# Interface review of a minibinder against a Pseudomonadota decarboxylase

Target decarboxylase sequence: MAAATDLHTLRGTDILAAIKQSGIEFVISVPDITTSGDLLWPLSRDPDLRHIRVCKEDEGIGICSGLSYCGRRGLMMMQQTGMYDSVNAIRAIGVQYELPICMLVGLQGSDASEHPNESDKHIVRVALPVLEALSVRYELLRHKSDVEKIRPAIDRAYAESRPLALVVATMLPDTP

Starting minibinder sequence, 63 residues: MSRRSRDDRRRDERRLKRELFRELEELRREYEVEAEADPDNADELFLEFVYEVASVPMGYMWQ

Computed backbone of the complex, before any changes:
């Protein structure tokens, strides 16, 4: 039943389509991503994508950097907690050594109706400030209309050899 | 351990970056030789190569 998902609701399937259109071939994740909603399952079954499971998120940052050096595009999927745990890898590999690390960061506890900086949940509210402190570009994805930001942001990250965080500031709907 | 000057630290950082990219390039060339020689295993060889290449920047992230 898709009653909770209307014209404006950001869906995991919308994100998946944009990822594929962006030339992403590899998606890297840890096993316990709870913010993925209707993204993780269809992504894991998609024949055009290679899904790489890692034990820790900073390993995924390393893998993305290696893929980028080989002219291939990867996307690290994680919750904001994984981003917080990977700060030094993102800082060093992405920012200091200038490698295009594309990340999809789900903000567990977020709500599309409010900007994450205004959340009463600390774990949500600190995410963008952390990215600002690291000098990592981000695009905020809250509504379906934000999906169009994905491809240009990914293309720019690879063209300029800079890290990118695509921040999903809503809980994605479950698969019906 | 002695405290190094600011100029010494900047030179060390540039050297480390050059070493990082040189190591990555050496791994790429080795992979290209292996993949050309064994095209039937190209996917497996590529994944092994990706893991190797991933480990190099991880070794430099504490510098």

The site on the target was mostly helical. One stretch contributed Asp58, Glu59, Gly62, Ile63, Ser65, Gly66, Leu67, Tyr69 and Cys70, and another Asn88, Ala89, Arg91, Ala92, Ile93, Gln96 and Tyr97. Strand residues Phe26, Arg50 and Ile52 and loop residues Arg72 and Leu99 completed the surface.

All structures and binding outcomes here were computed predictions, and none was measured. Each variant was made from the current lead, meaning the best design up to that point.

## The two ends of the site

The first replacement was P57M, in binder helix 2. The starting design could not be placed reliably on the target, so Pro57 had no assignable contacts. The binder with P57M was predicted to outbind the start by a wide margin and became the current lead. Met57 packed against target Ser65, Ile93 and Leu99. Removing proline probably made the helix more regular, while methionine supplied a flexible nonpolar side chain for a largely hydrophobic patch.

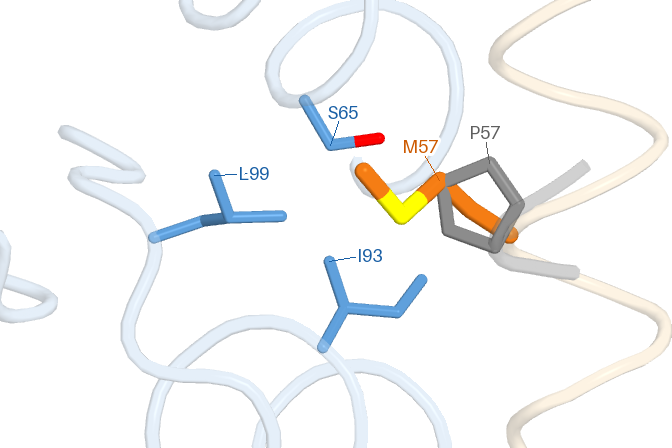
P57M near target Ser65, Ile93 and Leu99, with the old side chain gray, the new one orange and target residues blue. Here and below, any dashes link polar atoms that lie close in one sampled model; only those that persist from model to model count as bonds in the text.

D43W/F46L changed two helix 2 residues: Asp43, which grazed target Arg50, and Phe46, which lay against target Leu67, Cys70 and Arg72. Following these replacements, predicted binding was sharply reduced. Trp43 reached target Phe26 and Arg50, but Leu46 kept only Cys70. Losing either the broad aromatic contact or an acid near the target's arginine could have been responsible.

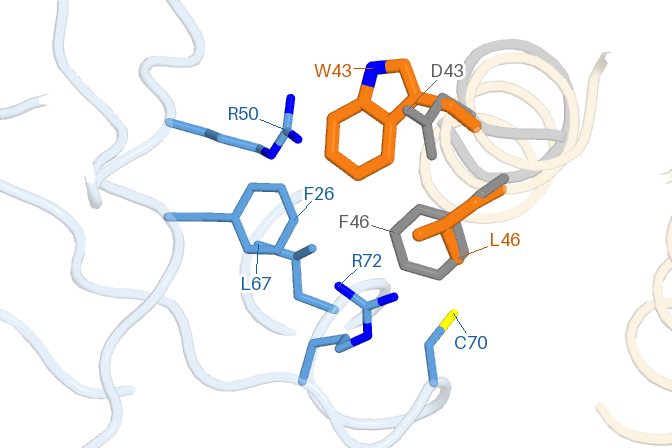
D43W/F46L with target Phe26, Arg50, Leu67, Cys70 and Arg72.

K17M/L47M involved both helices. Lys17, in helix 1, rested on target Tyr97 and formed a salt bridge with Glu98, while Leu47, in helix 2, only brushed target Phe26. With this pair, modelled binding improved, and the variant became the current lead. Met17 kept the Tyr97 contact without the salt bridge, and Met47 lay against target Arg50. Binder Met57 took over packing and a backbone hydrogen bond to Tyr97 from binder Tyr60, and binder Leu24 gained a backbone hydrogen bond to target Tyr69. Better nonpolar packing may explain the gain, though neither replacement was tested alone.

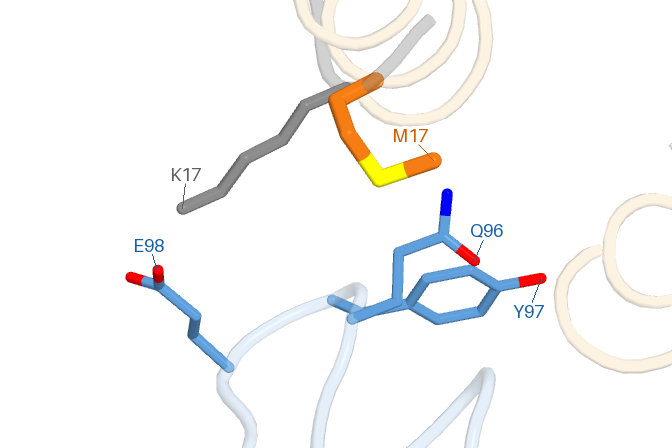
K17M beside target Gln96, Tyr97 and Glu98.

## The middle of the helical face

In L20M/A54I, the replaced residues were Leu20 of helix 1, which touched target Tyr97, and Ala54 of helix 2, which sat against target Gly62 and Ile63. The variant's predicted standing was far below the current lead. Both new side chains kept the same partners, but the salt bridge between binder Asp43 and target Arg50 disappeared, as did packing of binder Val50 on target Leu67 and binder Val53 on target Tyr69. Glycine lets a neighbouring helix approach closely, so a branched isoleucine opposite it may have shifted helix 2, although Met20 could also have contributed.

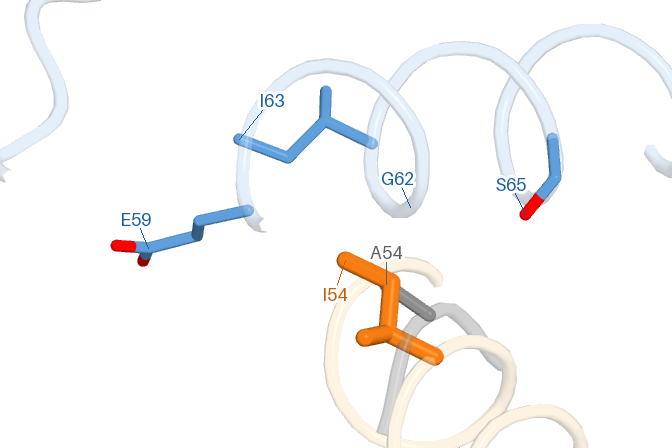
A54I opposite target Glu59, Gly62, Ile63 and Ser65.

V56A shortened a helix 2 residue that had no persistent contact with the target. The resulting binder was predicted to underperform the current lead. Ala56 also stayed clear of the target, yet the hydrogen bond from binder Leu24 to target Tyr69 and the packing of binder Phe46 on target Leu67 were lost. The effect was presumably indirect, perhaps through the binder's own fold.

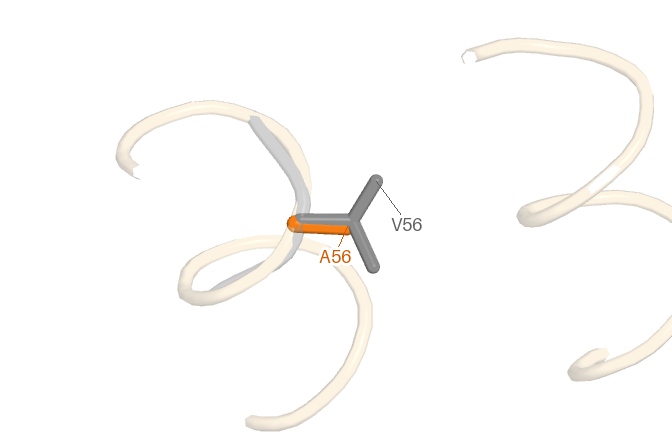
V56A, with no target residue near enough to be drawn.

F21H/F49W exchanged two rings: Phe21 of helix 1, on target Tyr69, and Phe49 of helix 2, on target Tyr69 and Cys70. Following the exchange, computed binding was essentially unaltered, and the lead was kept. His21 only skimmed target Tyr69 and Tyr97, and Trp49 retained Cys70. New contacts, including a hydrogen bond from binder Glu13 to target Gln96, may have offset the thinner packing around Tyr69.

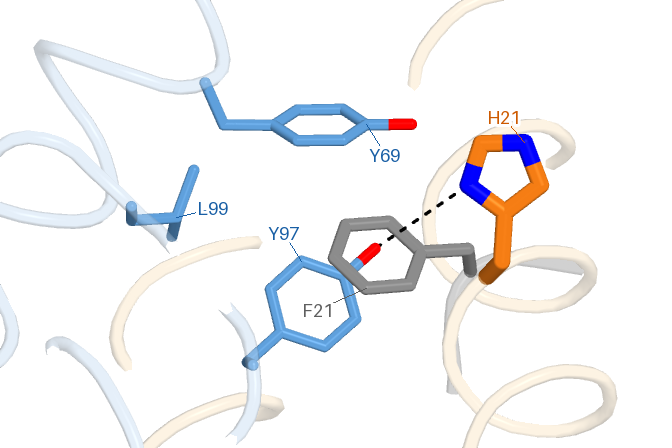
F21H near target Tyr69, Tyr97 and Leu99.

## Along binder helix 2

M58H replaced a methionine that lay across target Asp58, Glu59 and Gly62. With histidine there, predicted binding weakened greatly. His58 made only glancing contact with target Asp58, and neighbouring binder Met57 lost its packing on target Ser65 and its backbone hydrogen bond to Tyr97. A rigid, polar ring probably could not settle onto this surface as the nonpolar chain had.

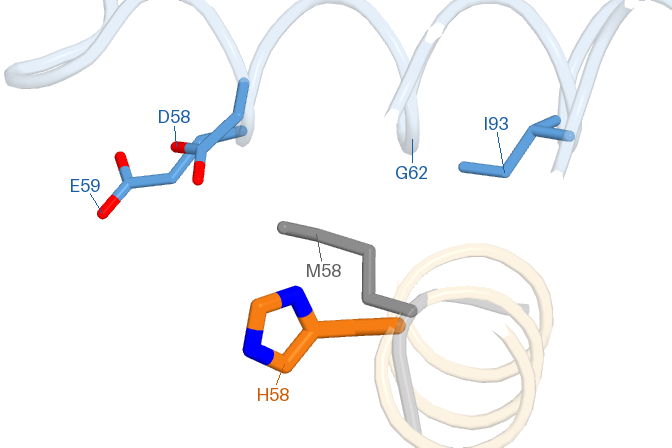
M58H with target Asp58, Glu59, Gly62 and Ile93.

F46W enlarged the ring that covered target Leu67, Cys70 and Arg72. In predicted binding it stood level with the current lead, and it was not carried forward. Trp46 held all three partners and added target Phe26. This end of the site seemed to have room for a larger aromatic group without rewarding it.

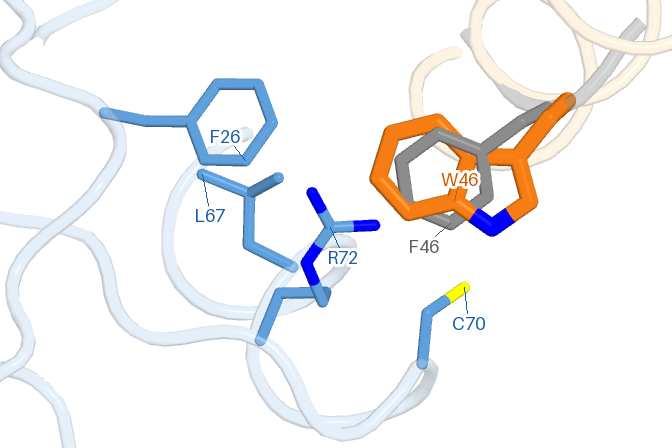
F46W among target Phe26, Leu67, Cys70 and Arg72.

F49W/M58L altered Phe49, which touched target Tyr69 and Cys70, and Met58, which touched target Asp58, Glu59 and Gly62. This binder was predicted to match the current lead, which stayed in place. Trp49 contacted only Cys70, while Leu58 kept Gly62 and reached target Ile93. Leucine appeared to be an adequate nonpolar substitute for methionine, even with somewhat different partners.

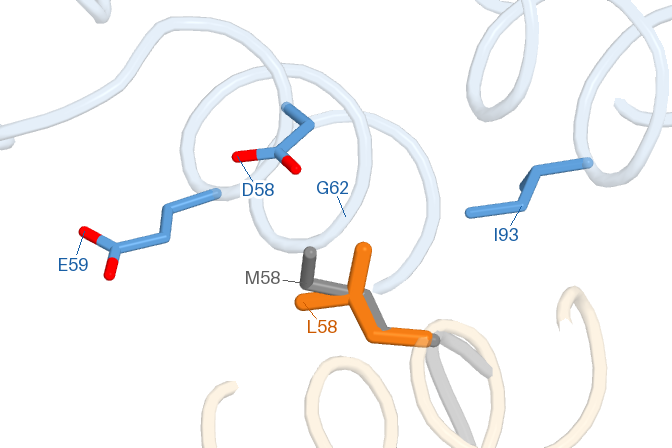
M58L, from the paired variant, with target Asp58, Glu59, Gly62 and Ile93.

W62A removed a large ring near the binder's C-terminus that had only fleeting contact with target Asn88. Following the replacement, modelled binding was about the same, and the lead did not change. Ala62 had no lasting target contact, which suggested that the tryptophan had contributed little despite its size.

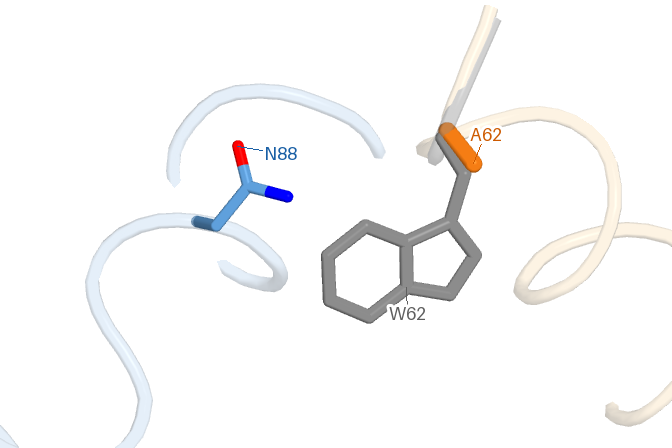
W62A beside target Asn88.

M1P/M61A changed both ends of the binder. Met1, in a loop, had no regular target partner, whereas Met61 packed against target Ala89 and made backbone hydrogen bonds to Arg91 and Tyr97. With both replacements, predicted binding held steady, and neither was adopted. Pro1 stayed out of the interface, and Ala61 kept both hydrogen bonds and added one to target Asn88. Backbone bonds need no long side chain, which may be why alanine sufficed.

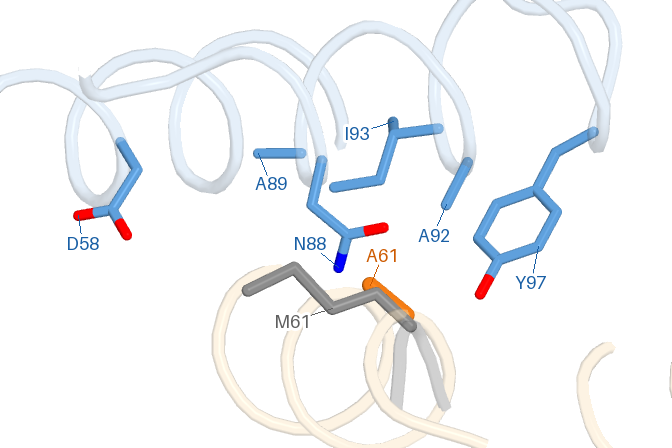
M61A near target Asn88, Ala89, Ala92, Ile93 and Tyr97.

## Around target Tyr69 and Gly62

E25V/A54L replaced Glu25 of helix 1, which made a backbone hydrogen bond to target Tyr69, and Ala54, which faced target Gly62 and Ile63. The prediction placed this pair well behind the current lead, by a large margin. Val25 scarcely reached Tyr69. Leu54 added target Glu59, but binder Val50 left target Gly66 and binder Met47 left target Arg50, while other contacts formed around target Cys70. As with isoleucine, extra bulk at position 54 may have displaced the helix, although the lost bond at position 25 offered a second explanation.

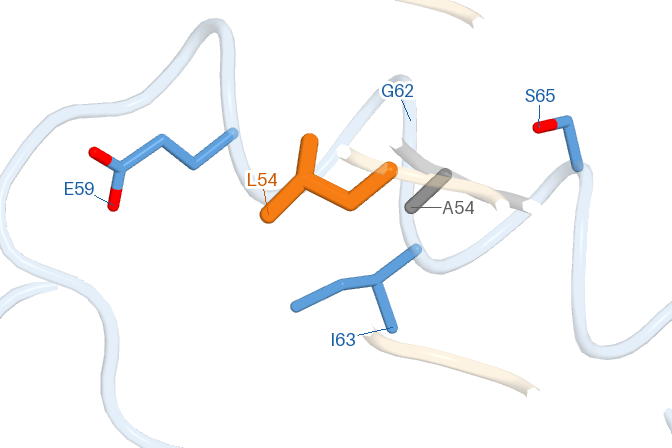
A54L, from E25V/A54L, opposite target Glu59, Gly62, Ile63 and Ser65.

F49W was then made alone, at the phenylalanine spanning target Tyr69 and Cys70. The binder with F49W was expected to match the current lead and was set aside. Trp49 again touched only Cys70, and binder Val50 gained contact with that cysteine, while binder Arg28 stopped packing against Tyr69. Together with the earlier pairs, this suggested that tryptophan redistributed contacts at little net cost.

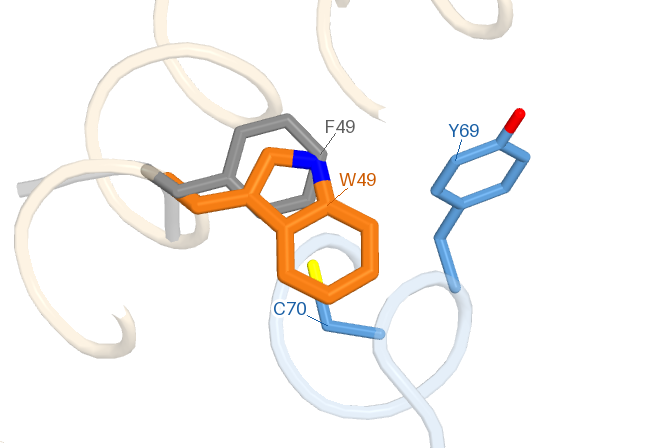
F49W beside target Tyr69 and Cys70.

M58K put a positive charge in place of the methionine on target Asp58, Glu59 and Gly62. Following M58K, computed binding was greatly reduced. Despite the two nearby acids, Lys58 found no stable partner, and binder Met57 and Met61 both lost their backbone hydrogen bonds to target Tyr97. Taken with histidine and leucine, the result implied that this position depended on nonpolar packing, which an opposite charge did not replace.

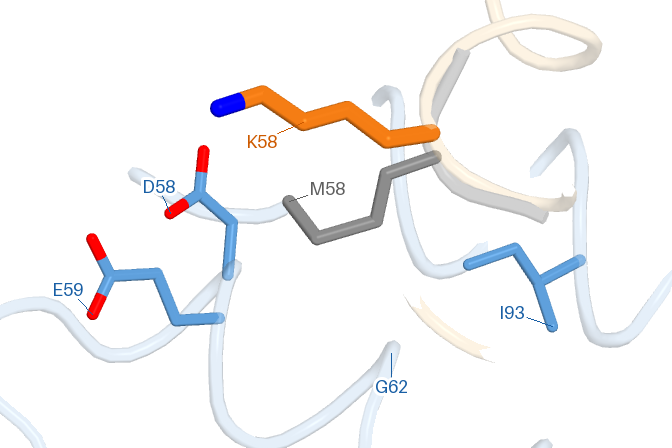
M58K with target Asp58, Glu59, Gly62 and Ile93.

L24A/R28N shortened two helix 1 residues that packed against target Tyr69. Leu24 also made a backbone hydrogen bond to it, and Arg28 bonded to the tyrosine's backbone. With the pair, predicted binding weakened severely. Ala24 still touched Tyr69, Asn28 hardly did, and both hydrogen bonds were gone. The shorter side chains probably could not enclose the tyrosine, though their separate shares of the loss were unknown.

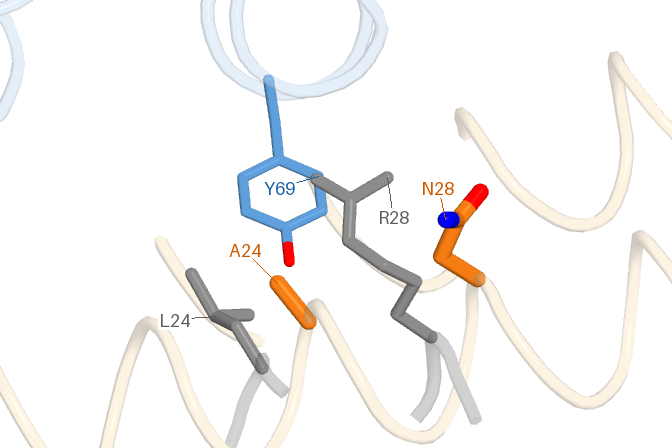
L24A/R28N around target Tyr69.

M58L, this time alone, replaced the methionine contacting target Asp58, Glu59 and Gly62. Its computed standing was even with the current lead, which was retained. Leu58 packed against target Asp58, Gly62 and Ile93. Trading Glu59 for Ile93 supported the inference that hydrophobic character mattered more here than methionine's exact shape.

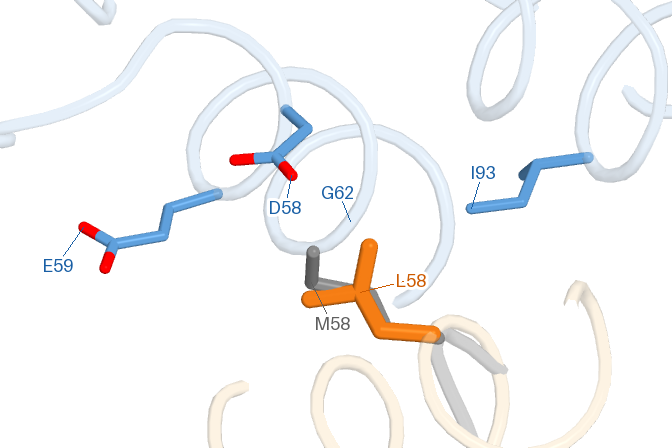
M58L alone, with target Asp58, Glu59, Gly62 and Ile93.

## The Tyr97 patch and the adjoining helical face

M57L/M61A changed Met57, which packed against target Ser65, Tyr97 and Leu99, and Met61, which rested on target Ala89. Both made backbone hydrogen bonds to Tyr97, and Met61 made another to target Arg91. This binder was predicted to equal the current lead and was not taken forward. Leu57 contacted target Ser65, Ile93 and Leu99, while Ala61 touched Ile93 and made a backbone hydrogen bond to target Asn88. Leucine seemed able to fill much the same hydrophobic patch, with the new contacts perhaps compensating for the lost bonds.

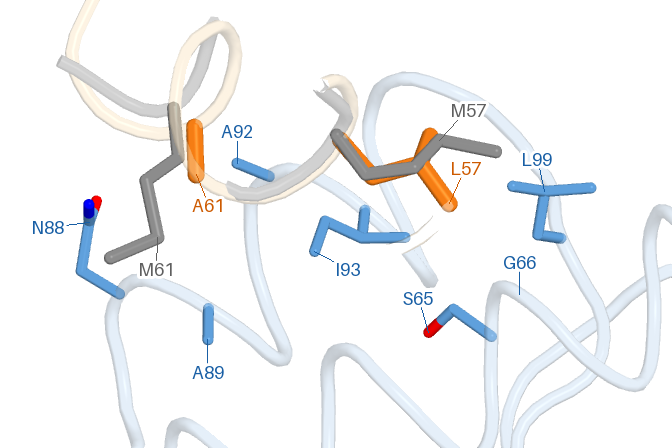
M57L/M61A near target Ser65, Asn88, Ala89, Ile93 and Leu99.

Y60I replaced a helix 2 tyrosine that lightly touched target Tyr97. Following the replacement, modelled binding was reduced. Ile60 itself packed against target Ile93 and Tyr97, but binder Met57 lost its hold on Tyr97 and binder Phe46 left target Leu67. Similar losses had been tolerated in the preceding variant, so the contacts did not fully explain the decline.

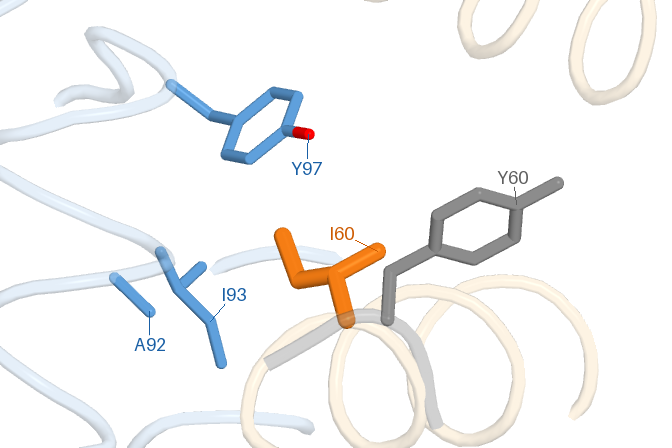
Y60I beside target Ala92, Ile93 and Tyr97.

L24Q/A54L changed Leu24, with its packing and backbone hydrogen bond to target Tyr69, and Ala54, against target Gly62 and Ile63. With these replacements, predicted binding weakened drastically, and the binder no longer had a reliable placement from which to read contacts. Crowding at position 54 would fit the other variants that enlarged it, but polar glutamine may also have disrupted packing around Tyr69.

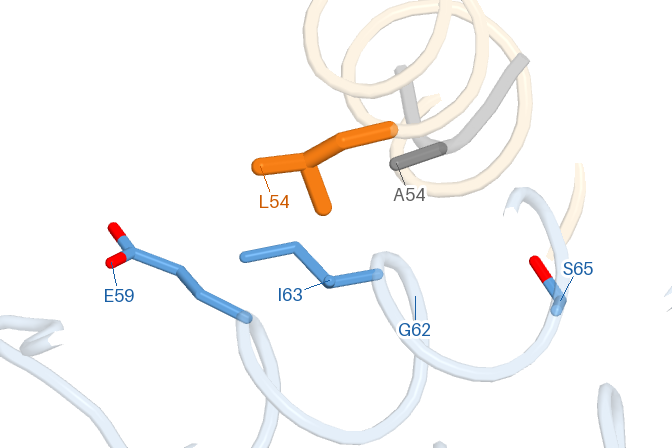
A54L, from L24Q/A54L, with target Glu59, Gly62, Ile63 and Ser65.

## The interface as a whole

The best design carried K17M/L47M/P57M. It had a confidently modelled interface and was predicted to bind far better than the start.

Final sequence: MSRRSRDDRRRDERRLMRELFRELEELRREYEVEAEADPDNADELFMEFVYEVASVMMGYMWQ

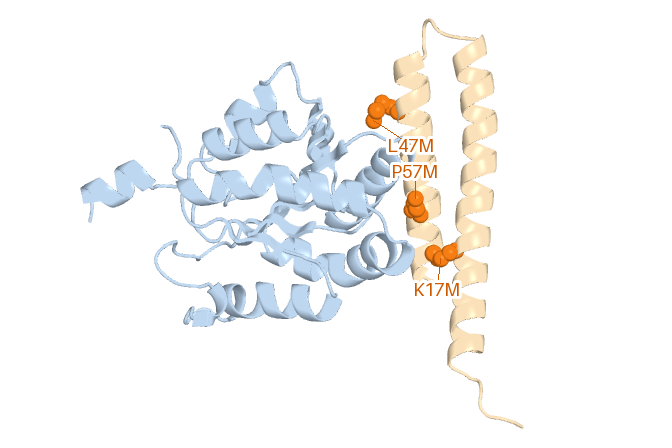
The final complex, with the target pale blue, the binder pale orange and the side chains that differ from the start as orange spheres.

The predictions favored a nonpolar face on binder helix 2, with Val50, Tyr51, Val53 and Ala54 lying along the target helix that bears Gly62 and Gly66. Binder position 54 appeared best kept small: every variant with leucine or isoleucine there fared much worse, although each carried a second replacement. Position 57 favored methionine over proline for the patch at target Ser65 and Leu99, and accepted leucine alongside M61A. Position 58 suited methionine or leucine, while histidine and lysine were strongly disfavored despite the acidic neighbours.

Around that core, the models favored an aromatic residue at binder position 46, over target Leu67, Cys70 and Arg72, with Asp43 retained near target Arg50. Phenylalanine and tryptophan served about equally at binder positions 46 and 49. Binder Met17 and Met47 were favored as a pair, and the long side chains of Leu24 and Arg28 were best kept together against target Tyr69.

Binder positions 1, 61 and 62 tolerated the replacements tried. Sparse contact did not always mean freedom to change, however: the predictions favored keeping binder Val56 over alanine and Tyr60 over isoleucine, although neither made much contact with the target.